# Fitting an antibody to a PilZ domain

The target is a PilZ domain-containing protein from Bradyrhizobium, possibly just one domain of it. The binder is an antibody Fv. All structures and binding outcomes here are computed predictions, not measurements.

Target sequence: MVILPDRRKSARNPSLDDALIRFDDLSLCCVVRDITEDGAALWADQHSELPDRFTLIIPPSKTCLCSVVWRKGGWVGVKFVTE

Starting design: VH: QVQLQQSGAELVRPGTSVKVSCKASGYDLDRRNIEWIKQRPGQGLEWIGVIFFGFGKANYNEKFRVKATLTADKSSSTAYMQLSSLTSDDSAVYFCARWPLDYWGQGTLVTVSA VL: DIVMTQAAPSVPVTPGESVSISCRSSKSFLGSNGISQIFWFLQRPGQSPQVLIYRVSNRYSGVPDRFSGSGSGTAFTLRISRVEAEDVGVYYCMQGPLVPITFGSGTRLEIK

This is the structural model for those sequences.
């Protein structure tokens, strides 16, 4: 059973796990958890706006193309996509 | 009414630093990032990086990761780019623009001259 | 990094004629919803770039209908019909969702 973090906390303040989701003309802040070479779990307060595919920008210079594989509450599981 | 107003031209010496500002207004800053773009005289456009107003972190083109530092002050709606260890290769017009580059600042000319 | 190539550095045109400007990407890329994220910009002399076309073929608000975009895969085209004197400048293509954002080298439109 996966223990979910407390959703009452938001990623208002910068942290080492903070990242940006970019799609269309918009950007949303998220927190990255459980990252592997193949994918990640993301926490996003505005998760209901996320399309099935988007760009994940991880400071200071990393970019991942993502495809959503599951959604659960404020969590979104993604796999990293290659061209 | 979207506006990106940049600071004025800079004439600076090699080896020093310069800080360019970009004041944004007329839109939701948490939803559209500020991108920085370099254009040397008579040349094309190079992306430097993006600053995220929401949490104040930046993501960089690796070519510029040491040269440029991007910051933001959400309370004043202003993004900043600092260029360090200036050389003549840094002489250029620097633009800020919001994602997806539909609105651009007027540009800031930086001239590095001995 | 995705390389954007504009093979023609300049294109001369007589006012009233049509012109096409080509752009090629080094990889095929699809953004959200499976649509290529290719943009076209015009930079007039002494000005900031301005967006003309987004997502390959969509005109940005206020852009005259004589500008049109097309393409798929790795090959994209901006077409300008009935060229006017105010269309003089440098045209850039761009891919945007992947960082680093990359621009073509530009194609200068010149009135002959």
């Amino acid at each position: 059973m996966v223990i979910l973090p407390d959703r009452r906390k938001s990623a208002r303040n910068p942290s080492l796990d903070d990242a940006l989701i970019r799609f269309d003309d918009l950007s949303l802040c998220c927190v990255v958890r459980d990252i592997t070479e193949d994918g990640a779990a993301l926490w996003a307060d505005q998760h209901s706006e996320l399309p099935d595919r988007f760009t994940l920008i991880i400071p200071p210079s990393k970019t991942c193309l993502c495809s959503v594989v599951w959604r659960k509450g404020g969590w979104v599981g993604v796999k990293f996509v290659t061209e | 009414q979207v506006q990106l107003q940049q600071s004025g031209a800079e004439l600076v010496r090699p080896g020093t630093s310069v800080k360019v500002s970009c004041k944004a207004s007329g839109y939701d800053l948490d939803r559209r990032n500020i991108e920085w773009i370099k254009q040397r005289p008579g040349q094309g456009l190079e992306w430097i990086g993006v600053i995220f107003f929401g949490f104040g972190k930046a993501n960089y083109n690796e070519k510029f990761r040491v040269k440029a530092t991007l910051t933001a002050d959400k309370s004043s709606s202003t993004a900043y780019m600092q260029l360090s260890s200036l050389t003549s290769d840094d002489s250029a017009v620097y633009f800020c623009a919001r994602w997806p580059l539909d609105y651009w600042g007027q540009g800031t000319l930086v001239t590095v001259s001995a | 990094d995705i390389v954007m190539t504009q093979a023609a550095p300049s294109v001369p045109v007589t006012p009233g004629e049509s012109v096409s400007i080509s752009c090629r990407s080094s990889k095929s890329f699809l953004g959200s919803n499976g649509i290529s994220q290719i943009f076209w910009f015009l930079q007039r002399p002494g000005q900031s770039p301005q967006v003309l076309i987004y997502r390959v073929s969509n005109r940005y608000s206020g852009v005259p209908d004589r500008f049109s975009g097309s393409g798929s895969g790795t090959a994209f085209t901006l077409r300008i019909s009935r060229v006017e004197a105010e269309d003089v400048g440098v045209y850039y293509c761009m891919q945007g969702p992947l960082v680093p954002i990359t621009f073509g080298s530009g194609t200068r439109l010149e009135i002959k």

Numbering is sequential along each chain. H: and L: mark the binder's heavy and light chains, and unprefixed residues belong to the target.

The starting design lies across the target's strands and loops. H:Glu35 forms a salt bridge with Arg22, H:Arg32 and L:Arg55 pair with the acidic loop at Asp24 and Asp25, and CDR-H2 and CDR-L3 cover nonpolar surface around Ile57. Each trial mutates the current lead, initially this design, and is compared with it.

## Trial 1: H:F55I and H:W99S

H:Phe55 packs against Asp18 and Cys29, while H:Trp99 rests on Arg22 and Asp25 and hydrogen-bonds to Asp24's backbone. What happens when both shrink?

Prediction: The variant scores far below the lead and has no reliable pose. Lost aromatic packing is a likely cause, though neither mutation is tested alone.

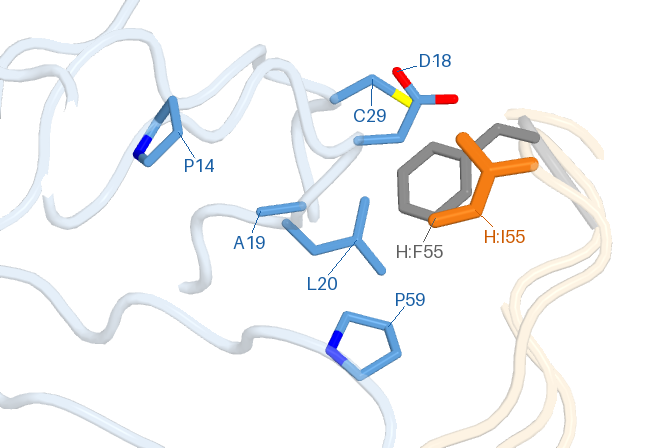
H:F55I near Asp18, Cys29 and Pro59, with the old side chain gray, the new one orange and target residues blue. Throughout, dashed lines are the polar contacts of just the one model drawn; the text goes by what most predictions agree on, which may be fewer bonds.

## Trial 2: L:L30W and L:I101Y

L:Leu30 grazes Arg53, and L:Ile101 grazes Arg22. How do aromatics fare here?

Prediction: A much weaker binder is expected, and its placement is uncertain. Such faint contacts do not explain the drop, though the rings may crowd the antibody's own loops.

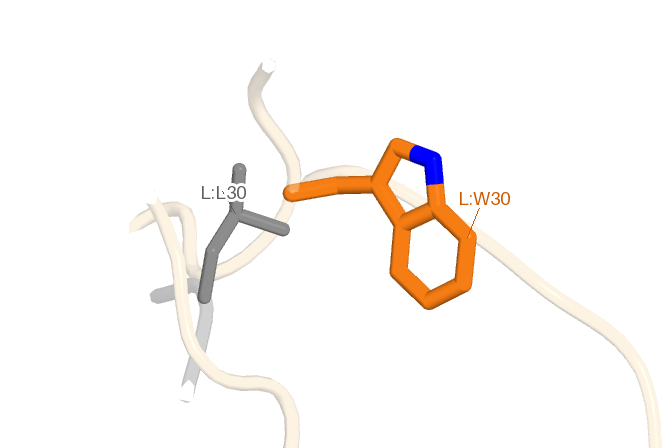
L:L30W overlaid on the earlier pose, with no target residue close enough to draw.

## Trial 3: H:D30Y and H:P100L

H:Asp30 only brushes Ser27, while H:Pro100 in CDR-H3 sits against Asp25. What do tyrosine and leucine bring?

Prediction: The pair scores far below the lead, without a dependable model of the complex. Proline may hold this short loop, and neighboring H:Trp99, in position.

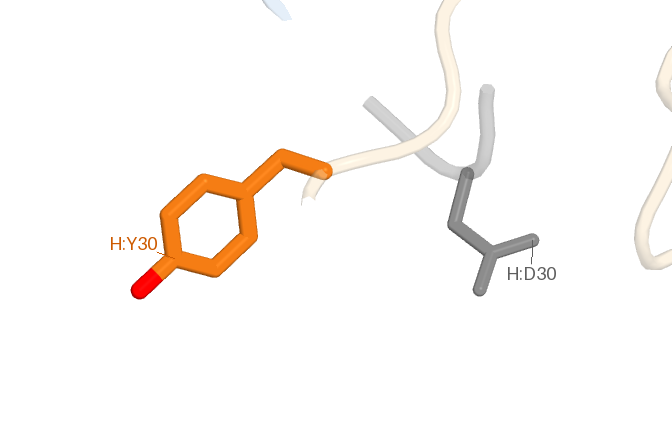
H:D30Y overlaid on the earlier pose, with no target residue within drawing range.

## Trial 4: H:G54F and L:F29D

H:Gly54 lies just within reach of Cys29, and L:Phe29 makes no consistent target contact. What follows from adding one ring and removing another?

Prediction: Weaker binding is expected, with no clear pose. Phenylalanine may crowd the CDR-H2 turn, or aspartate may unsettle the packing of CDR-L1.

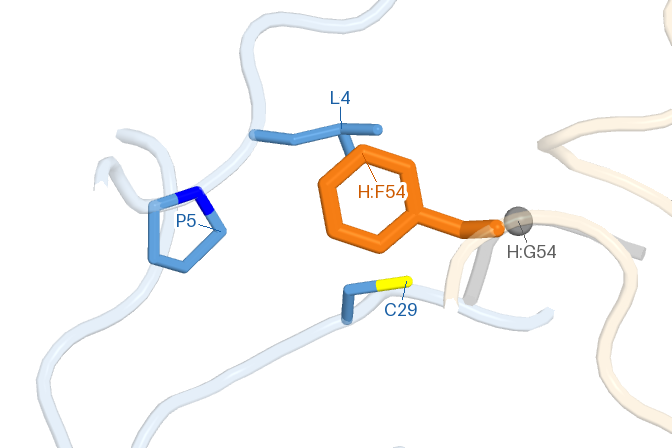
H:G54F with Leu4, Pro5 and Cys29.

## Trial 5: L:Q37H and L:R55N

L:Gln37 skims Asp24, while L:Arg55 forms a salt bridge with it. How do histidine and asparagine compare?

Prediction: They score below the lead, and the binding mode is unresolved. Removing a positive charge beside the acidic loop plausibly contributes.

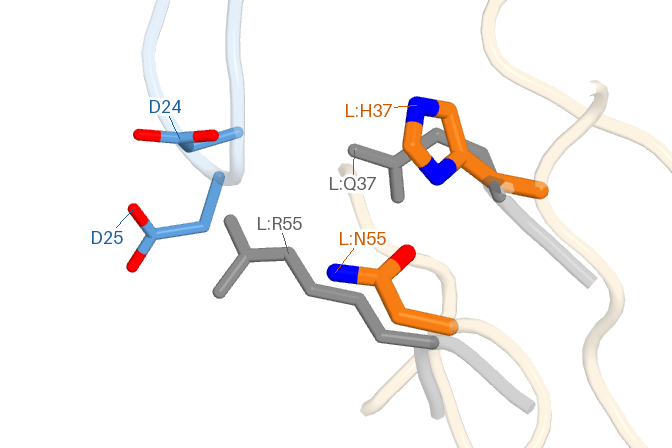
L:R55N and L:Q37H overlaid on the earlier pose, beside Asp24 and Asp25.

## Trial 6: H:V50E and L:P97T

H:Val50 and L:Pro97 both lightly touch Arg22, and the proline also brushes Thr55. What do polar replacements do?

Prediction: The variant scores about level with the lead and is not kept. H:Glu50 forms a salt bridge with Arg22, and the L:Thr97 backbone hydrogen-bonds to Thr55. The cost of burying another charge, or a lost bond from H:Arg32 to Asp25's backbone, may offset these gains.

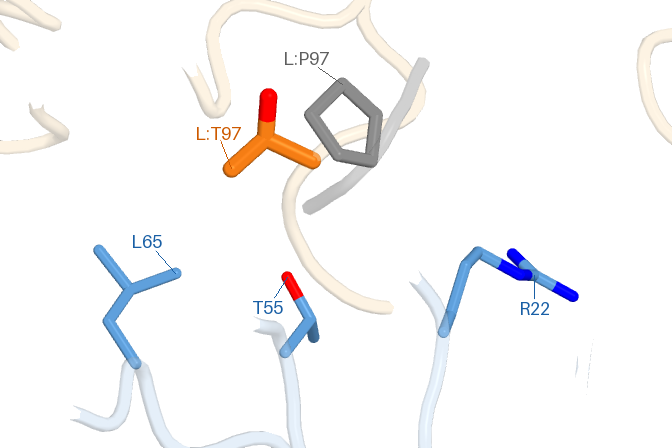
L:P97T with Arg22, Thr55 and Leu65.

## Trial 7: H:N33D and H:G54A

H:Asn33 hydrogen-bonds to Ser27, and H:Gly54 grazes Cys29. What is the effect of an added charge and a methyl group?

Prediction: Expected binding is essentially unchanged, so the lead stays. H:Asp33 keeps the Ser27 bond, packs against Leu20 and pairs with Arg22, while H:Ala54 remains peripheral. Arg22 already has H:Glu35 as a partner, so another acid may add little.

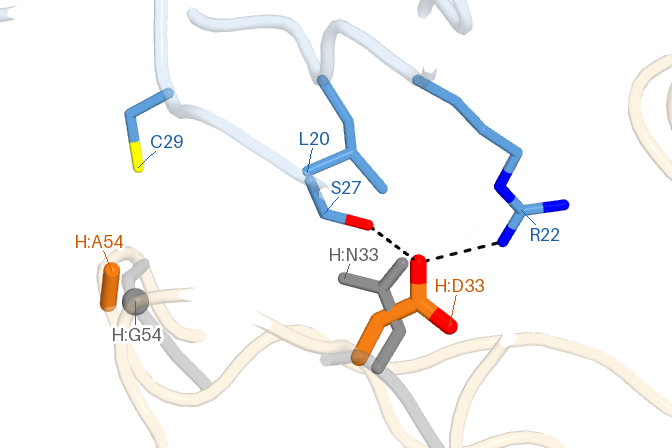
H:N33D and H:G54A among Leu20, Arg22, Ser27 and Cys29.

## Trial 8: H:E35L and L:L98Y

H:Glu35 pairs with Arg22, and L:Leu98 packs against Leu65. How does the design respond to leucine and tyrosine?

Prediction: It scores far below the lead, with no trustworthy pose. Leucine cannot balance Arg22's charge, and tyrosine may fit poorly beside Leu65. Either could be responsible.

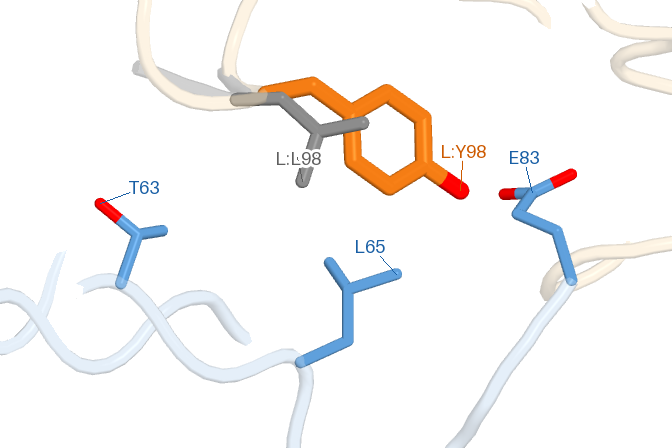
L:L98Y overlaid on the earlier pose, near Thr63, Leu65 and Glu83.

## Trial 9: H:R31L and L:R55Y

H:Arg31 lies on Leu26 and Leu28, bonds backbone to backbone with Ser27 and pairs with Glu49. L:Arg55 pairs with Asp24. What if both become neutral?

Prediction: This is expected to be a weaker binder, of uncertain orientation. Both replacements can offer packing, but neither can form a salt bridge, which may explain the decline.

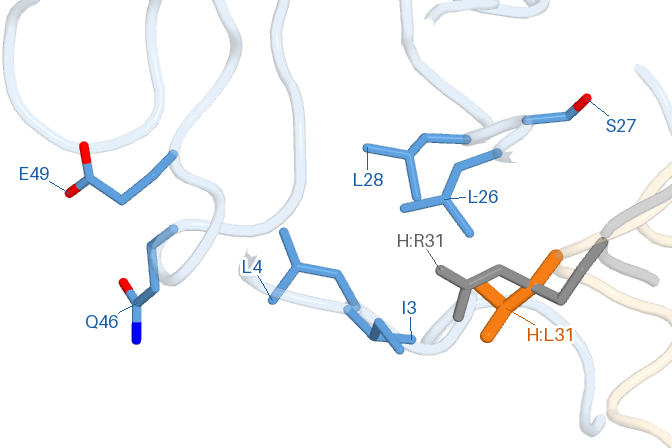
H:R31L near Leu26, Ser27, Leu28 and Glu49.

## Trial 10: H:G54I and L:S32H

H:Gly54 borders Cys29, while L:Ser32 hydrogen-bonds to Asp24 and touches Pro51. What do larger residues do here?

Prediction: The variant scores below the lead and lacks a settled pose. With alanine tolerated earlier, position H:54 may have room only for small residues, although both bulky replacements come with a second mutation.

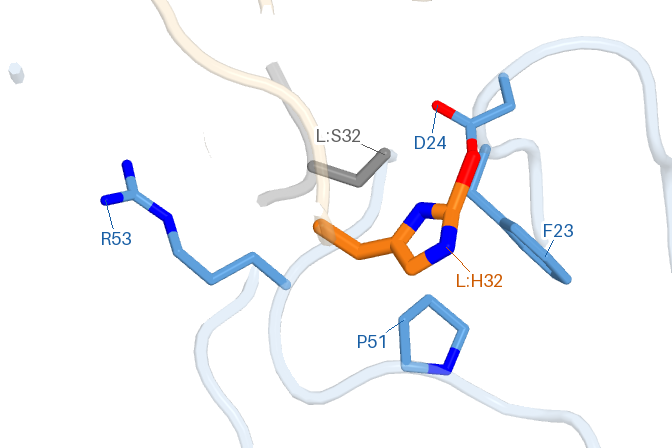
L:S32H with Phe23, Asp24, Pro51 and Arg53.

## Trial 11: L:G31I and L:V99H

L:Gly31 has no lasting target contact, and L:Val99 packs against Ile57 and Thr63. How do isoleucine and histidine fare?

Prediction: A much stronger binder is expected, and it becomes the current lead. L:Ile31 packs against Arg53 and Leu65, and L:Ile35 also meets Arg53. L:His99 retains valine's contacts and adds a hydrogen bond from its backbone to Thr63. Broader coverage of these strands probably outweighs the loss of L:Ser32's contacts.

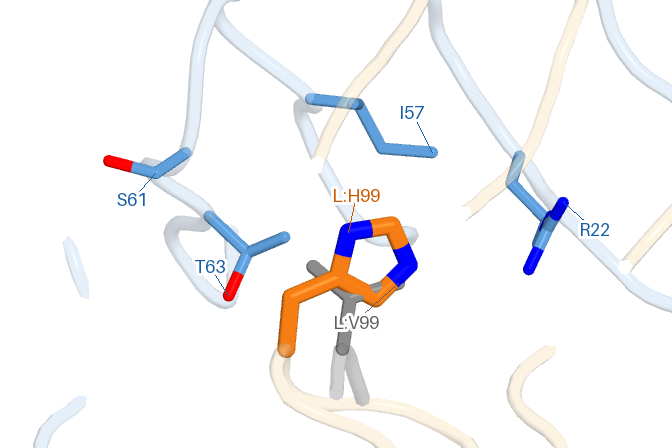
L:V99H with Arg22, Ile57, Ser61 and Thr63.

## Trial 12: L:P97L

In the current lead, the L:Pro97 backbone hydrogen-bonds to Thr55. What does leucine change?

Prediction: It scores above the lead and is carried forward. The backbone bond persists, and the longer side chain reaches Leu65, a hydrophobic match that likely explains the gain. Meanwhile L:Gln37 bonds to Asp24's backbone, and L:Arg55 trades its salt bridge for packing, so that bridge appears dispensable here.

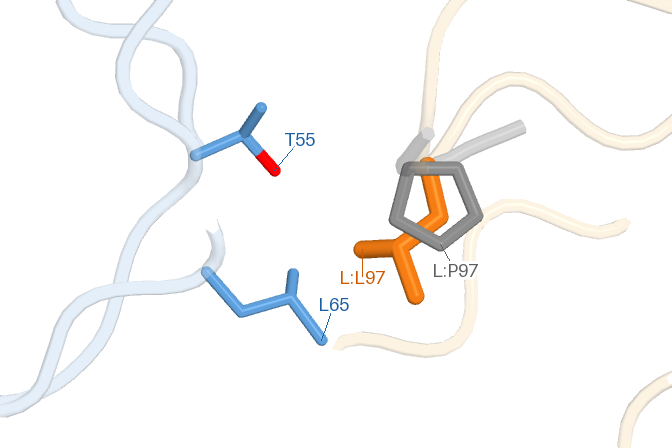
L:P97L beside Thr55 and Leu65.

## Trial 13: L:L97P and L:H99V

L:Leu97 engages Thr55 and Leu65, while L:His99 engages Ile57 and Thr63. What happens when both revert and L:Ile31 stays?

Prediction: The reversion scores far below the lead. Proline gives up Leu65, and valine keeps only Ile57. The drop exceeds the gain from L:P97L alone, suggesting that histidine itself matters and that L:Ile31 is not enough.

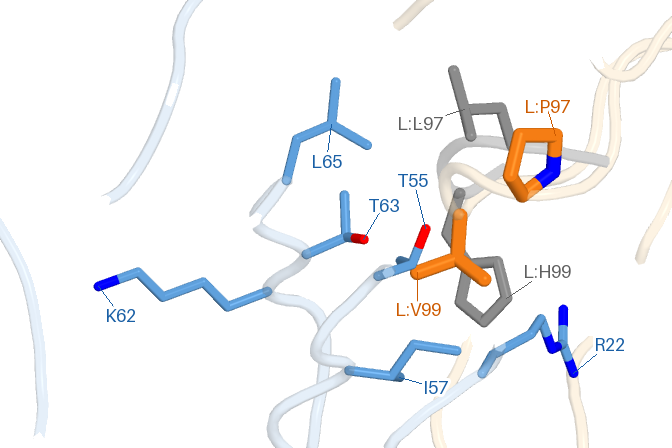
L:H99V and L:L97P near Thr55, Ile57, Thr63 and Leu65.

## Trial 14: H:K57T

H:Lys57 in CDR-H2 lies against Pro59. How does a short, branched side chain compare?

Prediction: Threonine is expected to give a weaker binder. It only skims Pro14, Asp18 and Pro59, and H:Phe52 also loses Pro59. Lysine's long carbon chain seems to supply packing that threonine cannot.

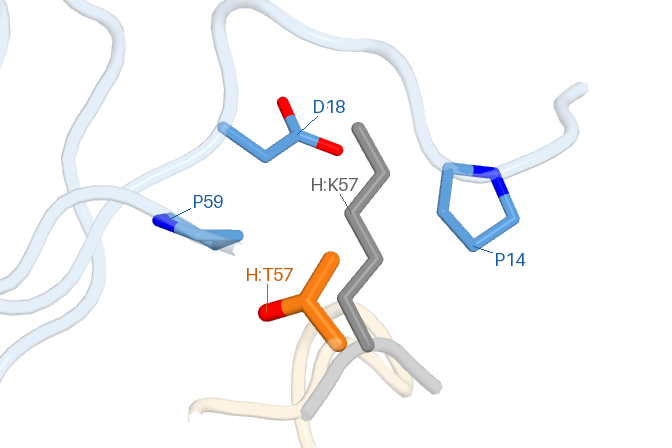
H:K57T near Pro14, Asp18 and Pro59, with the old binder overlaid on the new pose.

## Trial 15: H:R32H and H:N33Y

H:Arg32 packs against Asp25 and forms a salt bridge with it, while H:Asn33 bonds to Ser27. What do two rings do in CDR-H1?

Prediction: They score far below the lead, leaving the pose in doubt. Mostly neutral histidine is probably a poor partner for Asp25, and tyrosine may overfill a site that accepted aspartate.

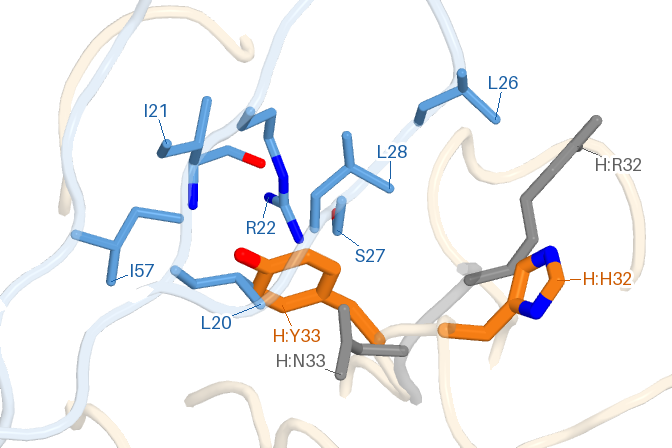
H:N33Y and H:R32H overlaid on the earlier pose, near Leu20, Arg22, Leu26 and Ser27.

## Trial 16: H:K57Y and L:L98M

H:Lys57 rests on Pro59, and L:Leu98 now packs against Thr63. How do tyrosine and methionine compare?

Prediction: Much weaker binding is expected, with no convincing placement. A rigid ring may not follow lysine's path, or methionine may fit less snugly than leucine. The two effects cannot be separated.

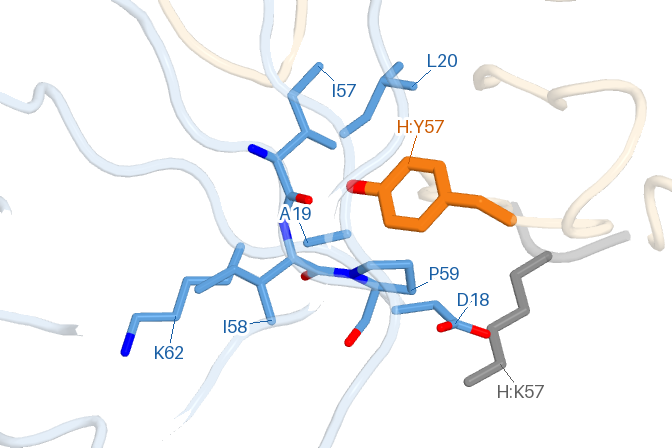
H:K57Y overlaid on the earlier pose, near Asp18, Ile57, Pro59 and Lys62.

## Trial 17: H:F52I and L:I35K

H:Phe52 covers Leu20, Ile57 and Pro59, while L:Ile35 packs against Arg53. What comes of a smaller hydrophobe and a new charge?

Prediction: The pair scores above the lead and replaces it. H:Ile52 keeps only Leu20, L:Lys35 forms a salt bridge with Asp24, and H:Arg31 gains a hydrogen bond to Ser27. Restoring a charged partner for Asp24 plausibly helps, though neither mutation is isolated.

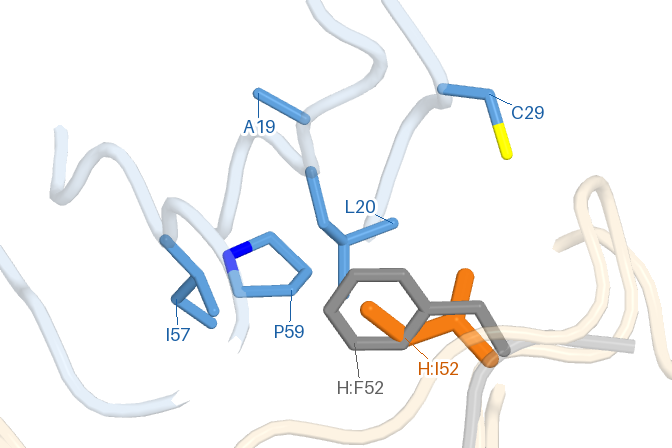
H:F52I among Leu20, Cys29, Ile57 and Pro59.

## The resulting design

The best design overall comes from trial 17 and carries H:F52I, L:G31I, L:I35K, L:P97L and L:V99H. It is expected to be a much stronger binder than the starting design, and its interface is modeled with confidence.

Final sequence: VH: QVQLQQSGAELVRPGTSVKVSCKASGYDLDRRNIEWIKQRPGQGLEWIGVIIFGFGKANYNEKFRVKATLTADKSSSTAYMQLSSLTSDDSAVYFCARWPLDYWGQGTLVTVSA VL: DIVMTQAAPSVPVTPGESVSISCRSSKSFLISNGKSQIFWFLQRPGQSPQVLIYRVSNRYSGVPDRFSGSGSGTAFTLRISRVEAEDVGVYYCMQGLLHPITFGSGTRLEIK

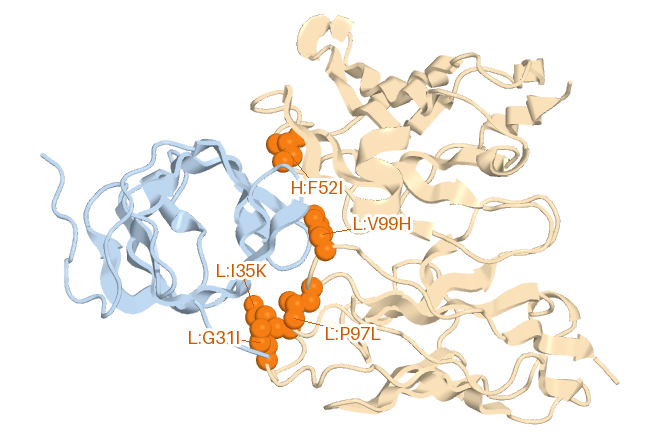
The whole final complex, with the target pale blue, the binder pale orange and side chains that differ from the start as orange spheres.

## What this target wants from a binder

The predictions favor close CDR-L3 packing along the strands bearing Thr55, Ile57, Thr63 and Leu65, with leucines at L:97 and L:98 and histidine at L:99. Single mutations support leucine at L:97 and the long lysine at H:57, against Pro59. L:Ile31 makes no steady contact in the final model, so its role is uncertain.

They also favor matched charges: H:Glu35 for Arg22, H:Arg31 for Glu49, H:Arg32 for Asp25 and L:Lys35 for Asp24. Around these, H:Trp99 and H:Pro100 cover the acidic loop, H:Phe55 covers Asp18 and Cys29, a hydrophobe at H:52 meets Leu20, and a small polar residue at H:33 bonds to Ser27.

The predictions argue against neutralizing the heavy chain's salt bridges, shrinking H:Phe55 and H:Trp99 together, or adding bulk at H:33 and H:54, although these cautions rest on paired mutations. Extra acids near Arg22 bring no clear gain, and every variant that introduces phenylalanine, tyrosine or tryptophan scores below its lead.